# Shaping a nanobody against a SpoIIAA-like protein

This site on a SpoIIAA-like protein from Cytophagales posed a mixed chemical problem. A binder had to cover hydrophobic side chains on a helix while also accommodating a nearby stretch of prolines, polar backbone and a charged lysine.

Target sequence: MNSPVNRLFLENAVGRVEEDVHGFIRLQYHPGPRNSNSWQALMQHAKELLARQGRGLMLIDQQRMAPFKPAEQTWLLEQWLPSAIVDGGYRYGAILQAHDVFARLAMDTVRTQARDLHLTYRYFTDEAAAVAWLLAQYKA

Starting nanobody (VHH): EVQLVESGGGLVQPGRSLTLSCAASGFTSPISGAGWYRQAPGKQRELVAAIYLGATKYADSVKGRFTISRDNAKNSIYLQMNSLRPEDTALYYCAATGDDDDNLYWGQGTQVTVSS

Predicted starting complex, target first:
């Protein structure tokens, strides 16, 4: 099947997701509140890219991200993360920490409640360190 | 009109306790995040404690001594300050944001002075 014009990325008002040339999926959040449909579309594409790439590695740039609201945290934990793990092979997430303290607190709630999932999150402030950690996790 | 009104500041001796209160009104959506900030003379304003949907974070200098909490029914945010030190002397500000609101709202501040 021809992907939409060989597209290795999707960008909408919520963010951008793409396959990085180093062999991981890059998700970048835009600032501001998120429309639920646009956010879920972005996250569905991230899962598809994870499945296509097959390495289970994602870099999540949350630097300008608005905090996850209660409904968004619930959807991540109960819907997206389980399906991303099972169907997408998601295994390691490197998080570039948000500047907004409330966004950091919201993400830490998700990380803590996801601790029993077959998934490892780790926080970074330096992108090069995050990428190095991600690539070190993959053993073909 | 959104209003945040702090109270509970004052002059206390080192080692004593104070409770700061922040009464919030006029929000059109539920408060999702709140924090206490402080500014000492000649210094930049710094985060002291933050709470978002029940998760909390503290400045290293106050961990174990200060506790942020909130009462959703009263639309109020609190800072319990124990074992106060002279370096805690500052103007303390409450700040809060609503569920779908990009704005961070600020109170006028309440002075805490720790001196023997």
């Amino acid at each position: 099947m021809n992907s939409p014009v060989n597209r290795l990325f999707l960008e909408n008002a919520v963010g951008r997701v793409e396959e990085d040339v180093h062999g991981f999926i890059r998700l970048q959040y835009h600032p501001g509140p998120r429309n639920s449909n646009s956010w879920q579309a972005l996250m569905q594409h991230a899962k598809e890219l994870l499945a296509r790439q097959g390495r289970g590695l994602m870099l999540i740039d949350q630097q300008r991200m608005a905090p996850f609201k209660p409904a968004e945290q619930t959807w991540l934990l109960e819907q997206w993360l389980p399906s991303a793990i099972v169907d997408g092979g998601y295994r390691y997430g490197a998080i570039l920490q948000a500047h907004d303290v409330f966004a950091r607190l919201a993400m830490d709630t998700v990380r803590t409640q996801a601790r029993d999932l077959h998934l490892t999150y780790r926080y970074f402030t330096d992108e090069a360190a995050a990428v190095a950690w991600l690539l070190a996790q993959y053993k073909a | 009109e959104v209003q945040l009104v702090e109270s509970g500041g004052g002059l206390v001796q080192p080692g004593r306790s104070l409770t700061l209160s922040c009464a919030a009104s006029g929000f059109t959506s539920p408060i999702s995040g709140a924090g206490w900030y402080r500014q000492a003379p000649g210094k930049q304003r710094e985060l002291v404690a933050a709470i978002y949907l029940g998760a909390t974070k503290y400045a290293d200098s106050v961990k174990g001594r200060f506790t942020i909490s909130r009462d959703n029914a009263k639309n109020s945010i609190y800072l319990q300050m124990n074992s106060l030190r002279p370096e805690d002397t500052a103007l303390y500000y409450c700040a809060a944001t609503g569920d779908d609101d990009d704005n961070l709202y600020w109170g006028q501040g309440t002075q805490v002075t720790v001196s023997s």

All structures and outcomes here came from prediction and computed scoring of the interface, without experimental confirmation. Residues are numbered sequentially along each chain, not by an antibody scheme.

In the starting model, binder Tyr52 in CDR2 lay against target Pro67, Phe102, Leu105 and Ala106 and hydrogen-bonded to the backbone of target Phe68. Around it, binder Leu47 and Ala50 met target Val101, while binder Ala55 and Lys57 met target Leu105. Binder Leu53 rested on target Pro70. From CDR3, Thr97 and Leu104 contacted target Phe102, and Asp102 reached target Pro33. Each design was made from the best so far, called the incumbent.

## CDR1 position 32

The first design, S32L, was strongly favored by the calculation and became the incumbent. Binder Ser32 had made no consistent contact, whereas leucine reached target Lys69 and Pro70. A proline ring and the methylene chain of a lysine both offer nonpolar surface, which probably suited leucine.

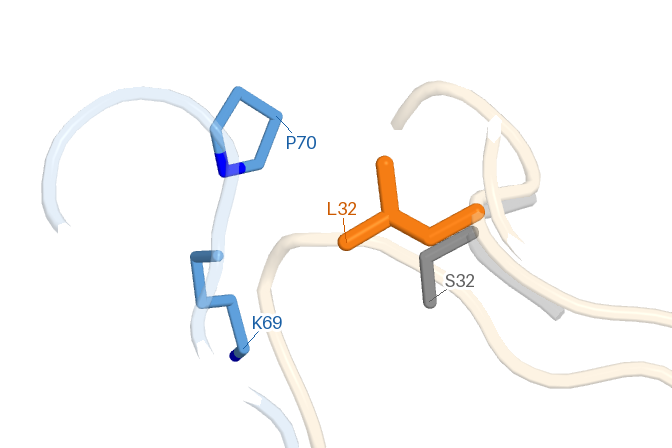
S32L beside target Lys69 and Pro70, with the old side chain gray, the new one orange and target residues blue. Each close-up shows one of several predicted models, with close polar atoms joined by dashes; the text goes by what most predictions agree on, which may be fewer bonds.

L32T, at the same position, was strongly disfavored. Threonine lost the hold on target Lys69 and Pro70, presumably because it is shorter and more polar. Leu32 stayed.

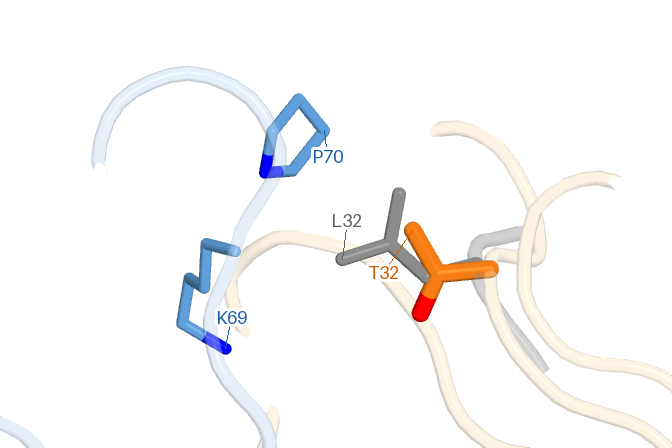
L32T with target Lys69 and Pro70.

## CDR1 and CDR2 along the hydrophobic helix

The calculation heavily disfavored the CDR2 pair A50W and Y52F. Binder Ala50 had sat against target Val101, and Tyr52 had bridged the target's helix and loop, but the variant could not be placed reliably. Tryptophan may have crowded the interface, while phenylalanine lacks tyrosine's hydrogen-bonding hydroxyl. This design could not separate those effects.

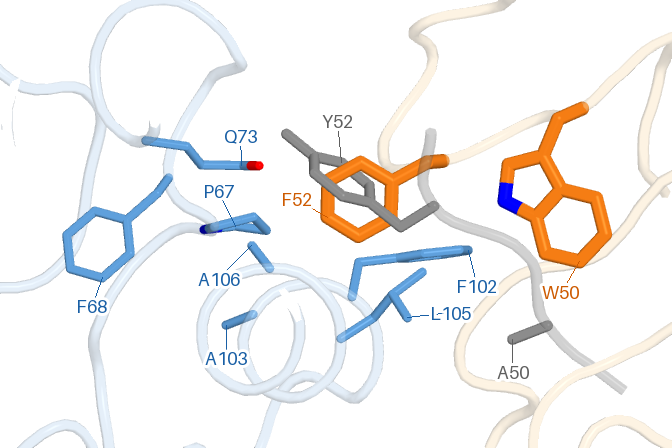
A50W and Y52F with target residues including Pro67, Phe68, Phe102 and Leu105.

G33M in CDR1 with T56L in CDR2 was also disfavored by a wide margin. Binder Gly33 had only grazed target Phe102, as binder Thr56 had target Leu105. With both enlarged, no dependable binding geometry emerged, suggesting that a light contact need not mean spare room.

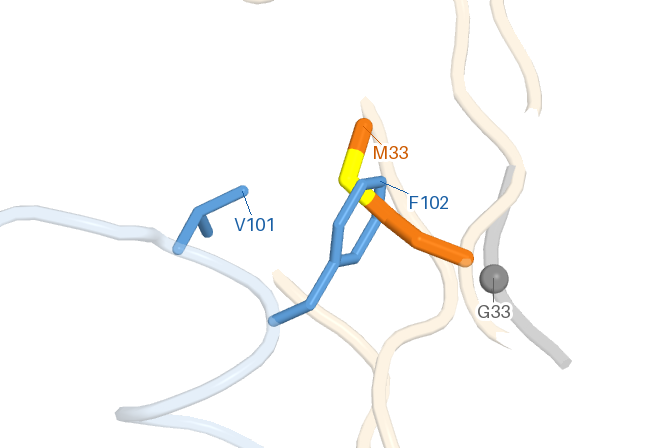
G33M laid onto the earlier design's pose, near target Val101 and Phe102.

## CDR3 position 97

T97M was favored by the calculation and joined Leu32 in the incumbent. Threonine had contacted target Phe102, and methionine kept that contact while adding target Pro67. Its longer, flexible, nonpolar chain seemed well suited to spanning the two rings.

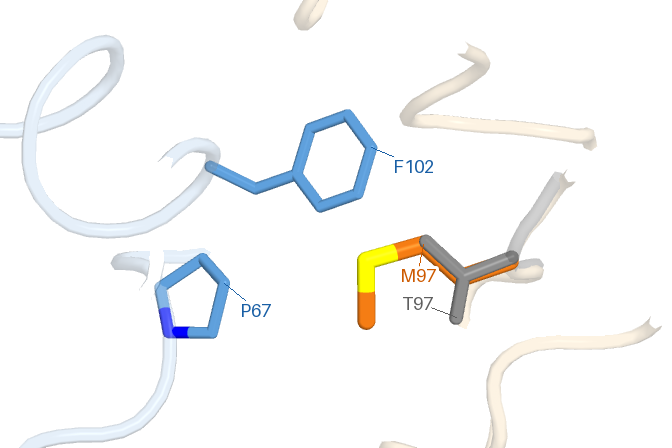
T97M with target Pro67 and Phe102.

## Binder positions 33 and 56

Tried alone, G33M was strongly disfavored. Glycine's faint contact with target Phe102 gave way to a complex that could not be modelled with confidence, so this mutation was damaging even without T56L. There may have been no space for a large side chain, or the loop may have needed glycine's backbone freedom.

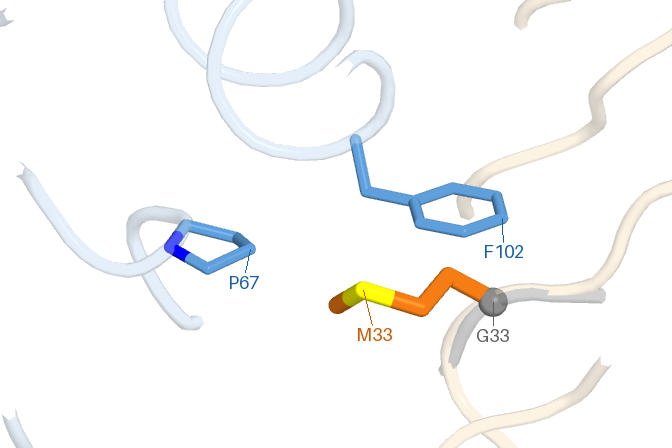
G33M with target Pro67 and Phe102.

The calculation also came down heavily against G33I combined with T56F. The original residues had brushed target Phe102 and Leu105, respectively, and the variant had no reliable placement. That fitted a need for glycine at binder position 33, although T56F could have contributed.

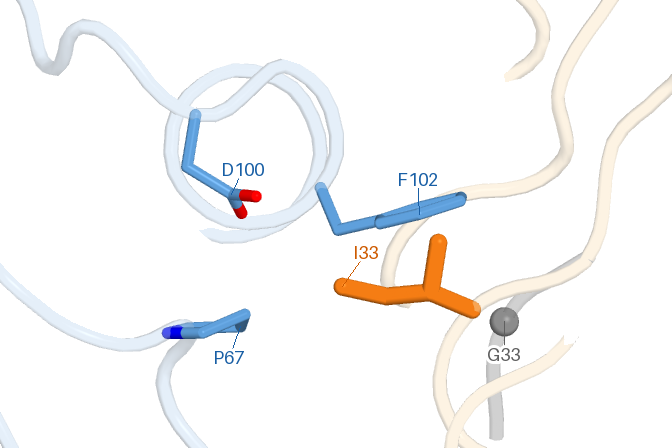
G33I laid onto the earlier design's pose, near target Pro67, Asp100 and Phe102.

T56V was neither favored nor disfavored, and the incumbent kept threonine. Both side chains merely skimmed target Leu105, so exchanging a hydroxyl for a methyl group apparently mattered little there.

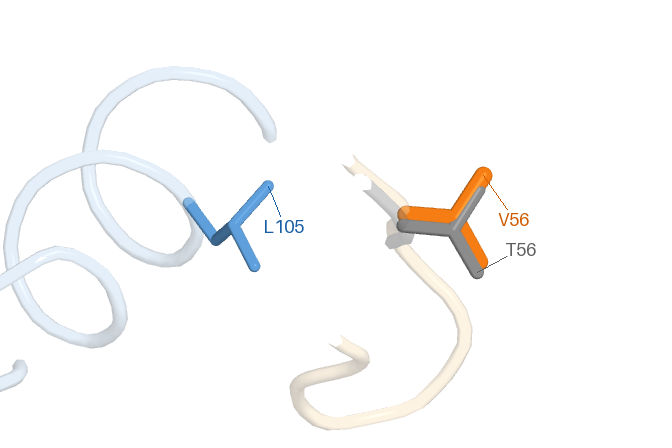
T56V beside target Leu105.

## CDR3 and the target's loops

D102Y left the ranking essentially unchanged and was not retained. In the incumbent, binder Asp102 formed a salt bridge with target Lys69. Tyrosine instead lay against target Pro33, Ala66, Pro67 and Lys69. The broader packing may simply have offset the lost charge pairing.

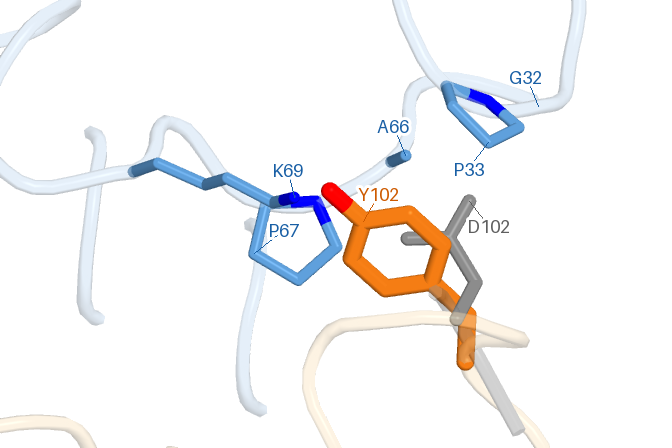
D102Y with target Gly32, Pro33, Ala66, Pro67 and Lys69.

## CDR1 and CDR2 across the site

Together, L32V in CDR1 and K57A in CDR2 were favored, and both were carried forward. Valine preserved leucine's contact with target Pro70. Binder Lys57 had by then only glancing contacts with target Val101, Arg104 and Leu105, whereas alanine settled against Leu105. Elsewhere, binder Ala50 gained target Phe102 and binder Asp102 gained target Pro33, while binder Asp99 lost a backbone hydrogen bond to target Lys69.

Removing a positive charge near target Arg104 may have helped, but neither mutation was tested alone. Since valine resembles threonine in size, its retained contact suggested that nonpolar character mattered more than length at binder position 32.

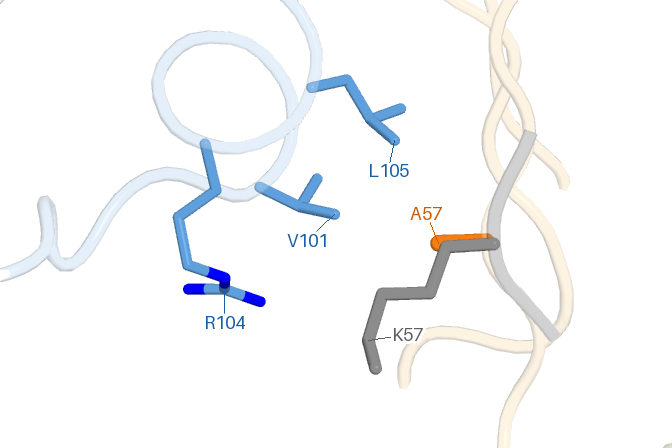
K57A with target Val101, Arg104 and Leu105.

The design combining G35E in CDR1 and I51T in CDR2 was strongly disfavored. Glutamate pressed against target Val101 and Phe102, where glycine had hardly reached Phe102. Binder position 51 stayed in marginal contact with target Phe102 and Leu105. Binder Asp99 regained its hydrogen bond, but binder Val32, Ala50 and Ala57 lost their respective contacts with target Pro70, Phe102 and Leu105. A carboxylate against hydrophobic surface was a plausible cost, though losing isoleucine could also have unsettled CDR2.

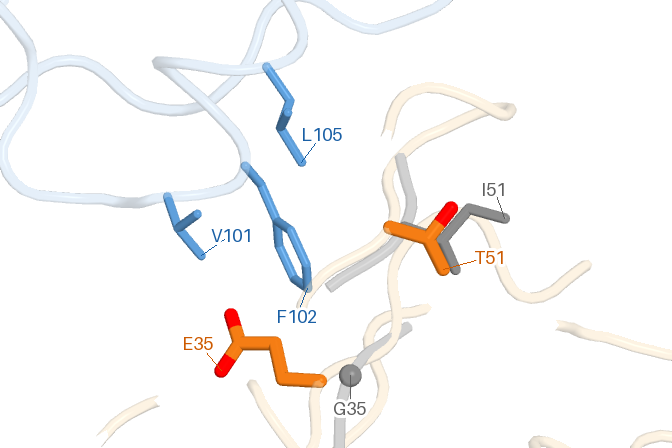
G35E and I51T with target Val101, Phe102 and Leu105.

A50W on its own was heavily disfavored by the calculation. Alanine had fitted against target Val101 and Phe102, and with tryptophan the prediction found no convincing arrangement. The likeliest reading was that this hydrophobic spot had room for a methyl group but not an indole ring.

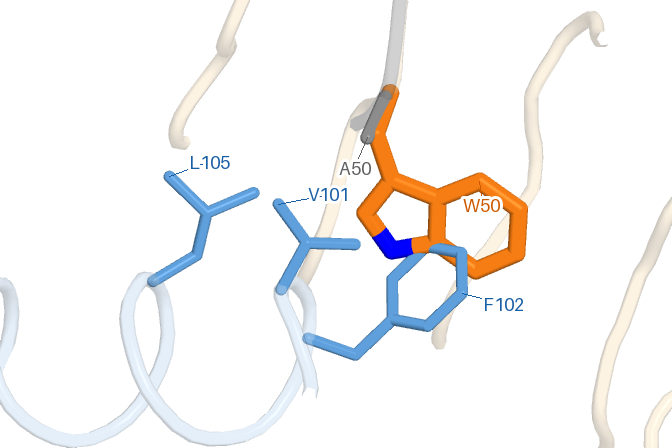
A50W laid onto the earlier design's pose, near target Val101, Phe102 and Leu105.

## Around target Phe68 and Lys69

The calculation was indifferent to D102N in CDR3, so aspartate remained. Asparagine replaced the salt bridge to target Lys69 with a hydrogen bond and lost the contact with target Pro33. Taken with D102Y, this implied that binder position 102 did not require a charge.

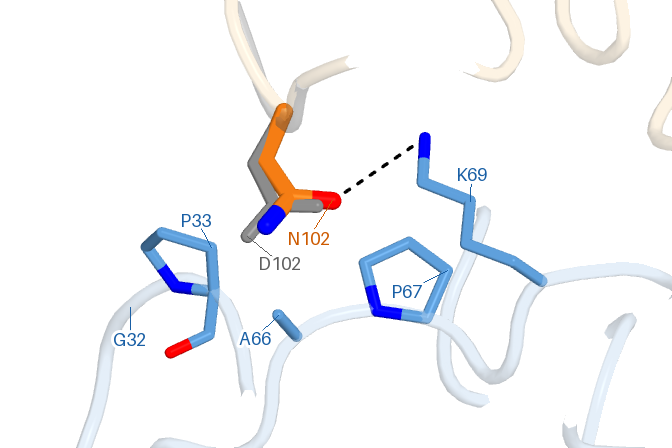
D102N with target residues including Pro33, Pro67 and Lys69.

Y52I in CDR2 was disfavored by a large margin. Tyrosine had contacted target Pro67, Phe102, Leu105 and Ala106 and bonded to the backbone of target Phe68, while the isoleucine variant yielded no trustworthy complex. Isoleucine has neither the ring nor the hydroxyl, so hydrophobicity alone appeared insufficient.

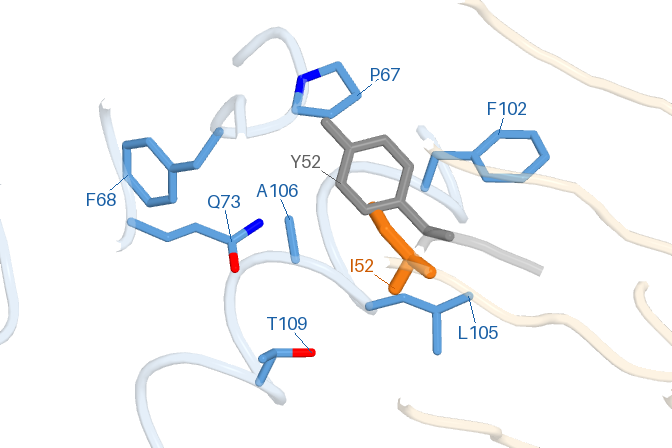
Y52I with target residues including Pro67, Phe68, Phe102, Leu105 and Ala106.

Pairing I51L in CDR2 with G98W in CDR3 gave a design that the calculation disfavored. Leucine, like isoleucine, scarcely met target Phe102 and Leu105. Binder Gly98 had made a backbone hydrogen bond to target Lys69, which tryptophan only brushed. Binder Asp99 gained a backbone bond to that lysine, and binder Ala50 lost target Phe102. Tryptophan may have reshaped CDR3, but either mutation could have been responsible.

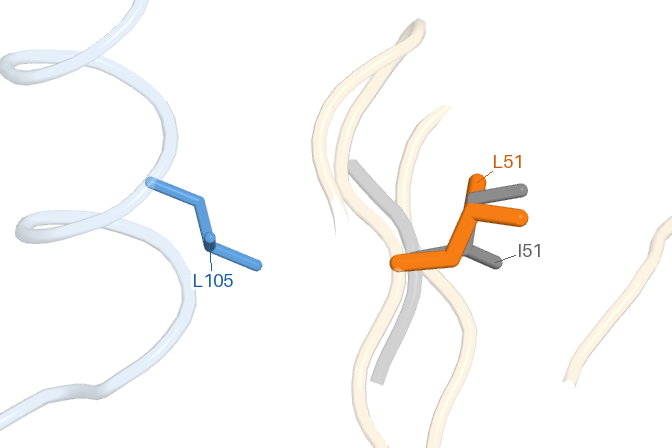
I51L beside target Leu105.

## The whole interface

The best design overall carried S32V, K57A and T97M relative to the start. The calculation strongly favored it over that starting nanobody, and its interface was predicted with confidence.

Final sequence: EVQLVESGGGLVQPGRSLTLSCAASGFTSPIVGAGWYRQAPGKQRELVAAIYLGATAYADSVKGRFTISRDNAKNSIYLQMNSLRPEDTALYYCAAMGDDDDNLYWGQGTQVTVSS

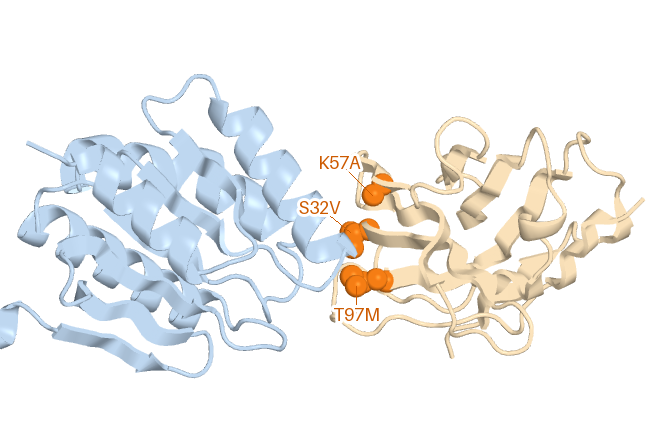
The final complex, with the target pale blue, the binder pale orange and side chains that differ from the start as orange spheres.

The predictions favored a close-fitting, largely nonpolar surface centered on binder Tyr52, with its aromatic ring and hydrogen bond. Alanines at binder positions 50, 55 and 57, together with Leu47 and Leu104, covered target Val101, Phe102 and Leu105. Methionine at binder position 97 spanned target Pro67 and Phe102, and an aliphatic residue at binder position 32 joined Leu53 on target Pro70. Target Lys69 took backbone hydrogen bonds from binder Gly98 and Asp101 and a salt bridge from binder Asp102, although tyrosine or asparagine served about as well at that last position.

On the binder, the predictions argued against bulk at positions 33 and 50, a small polar residue at 32, and replacing Tyr52. Glutamate at 35 and tryptophan at 98 also looked best avoided, though each was seen only alongside another mutation.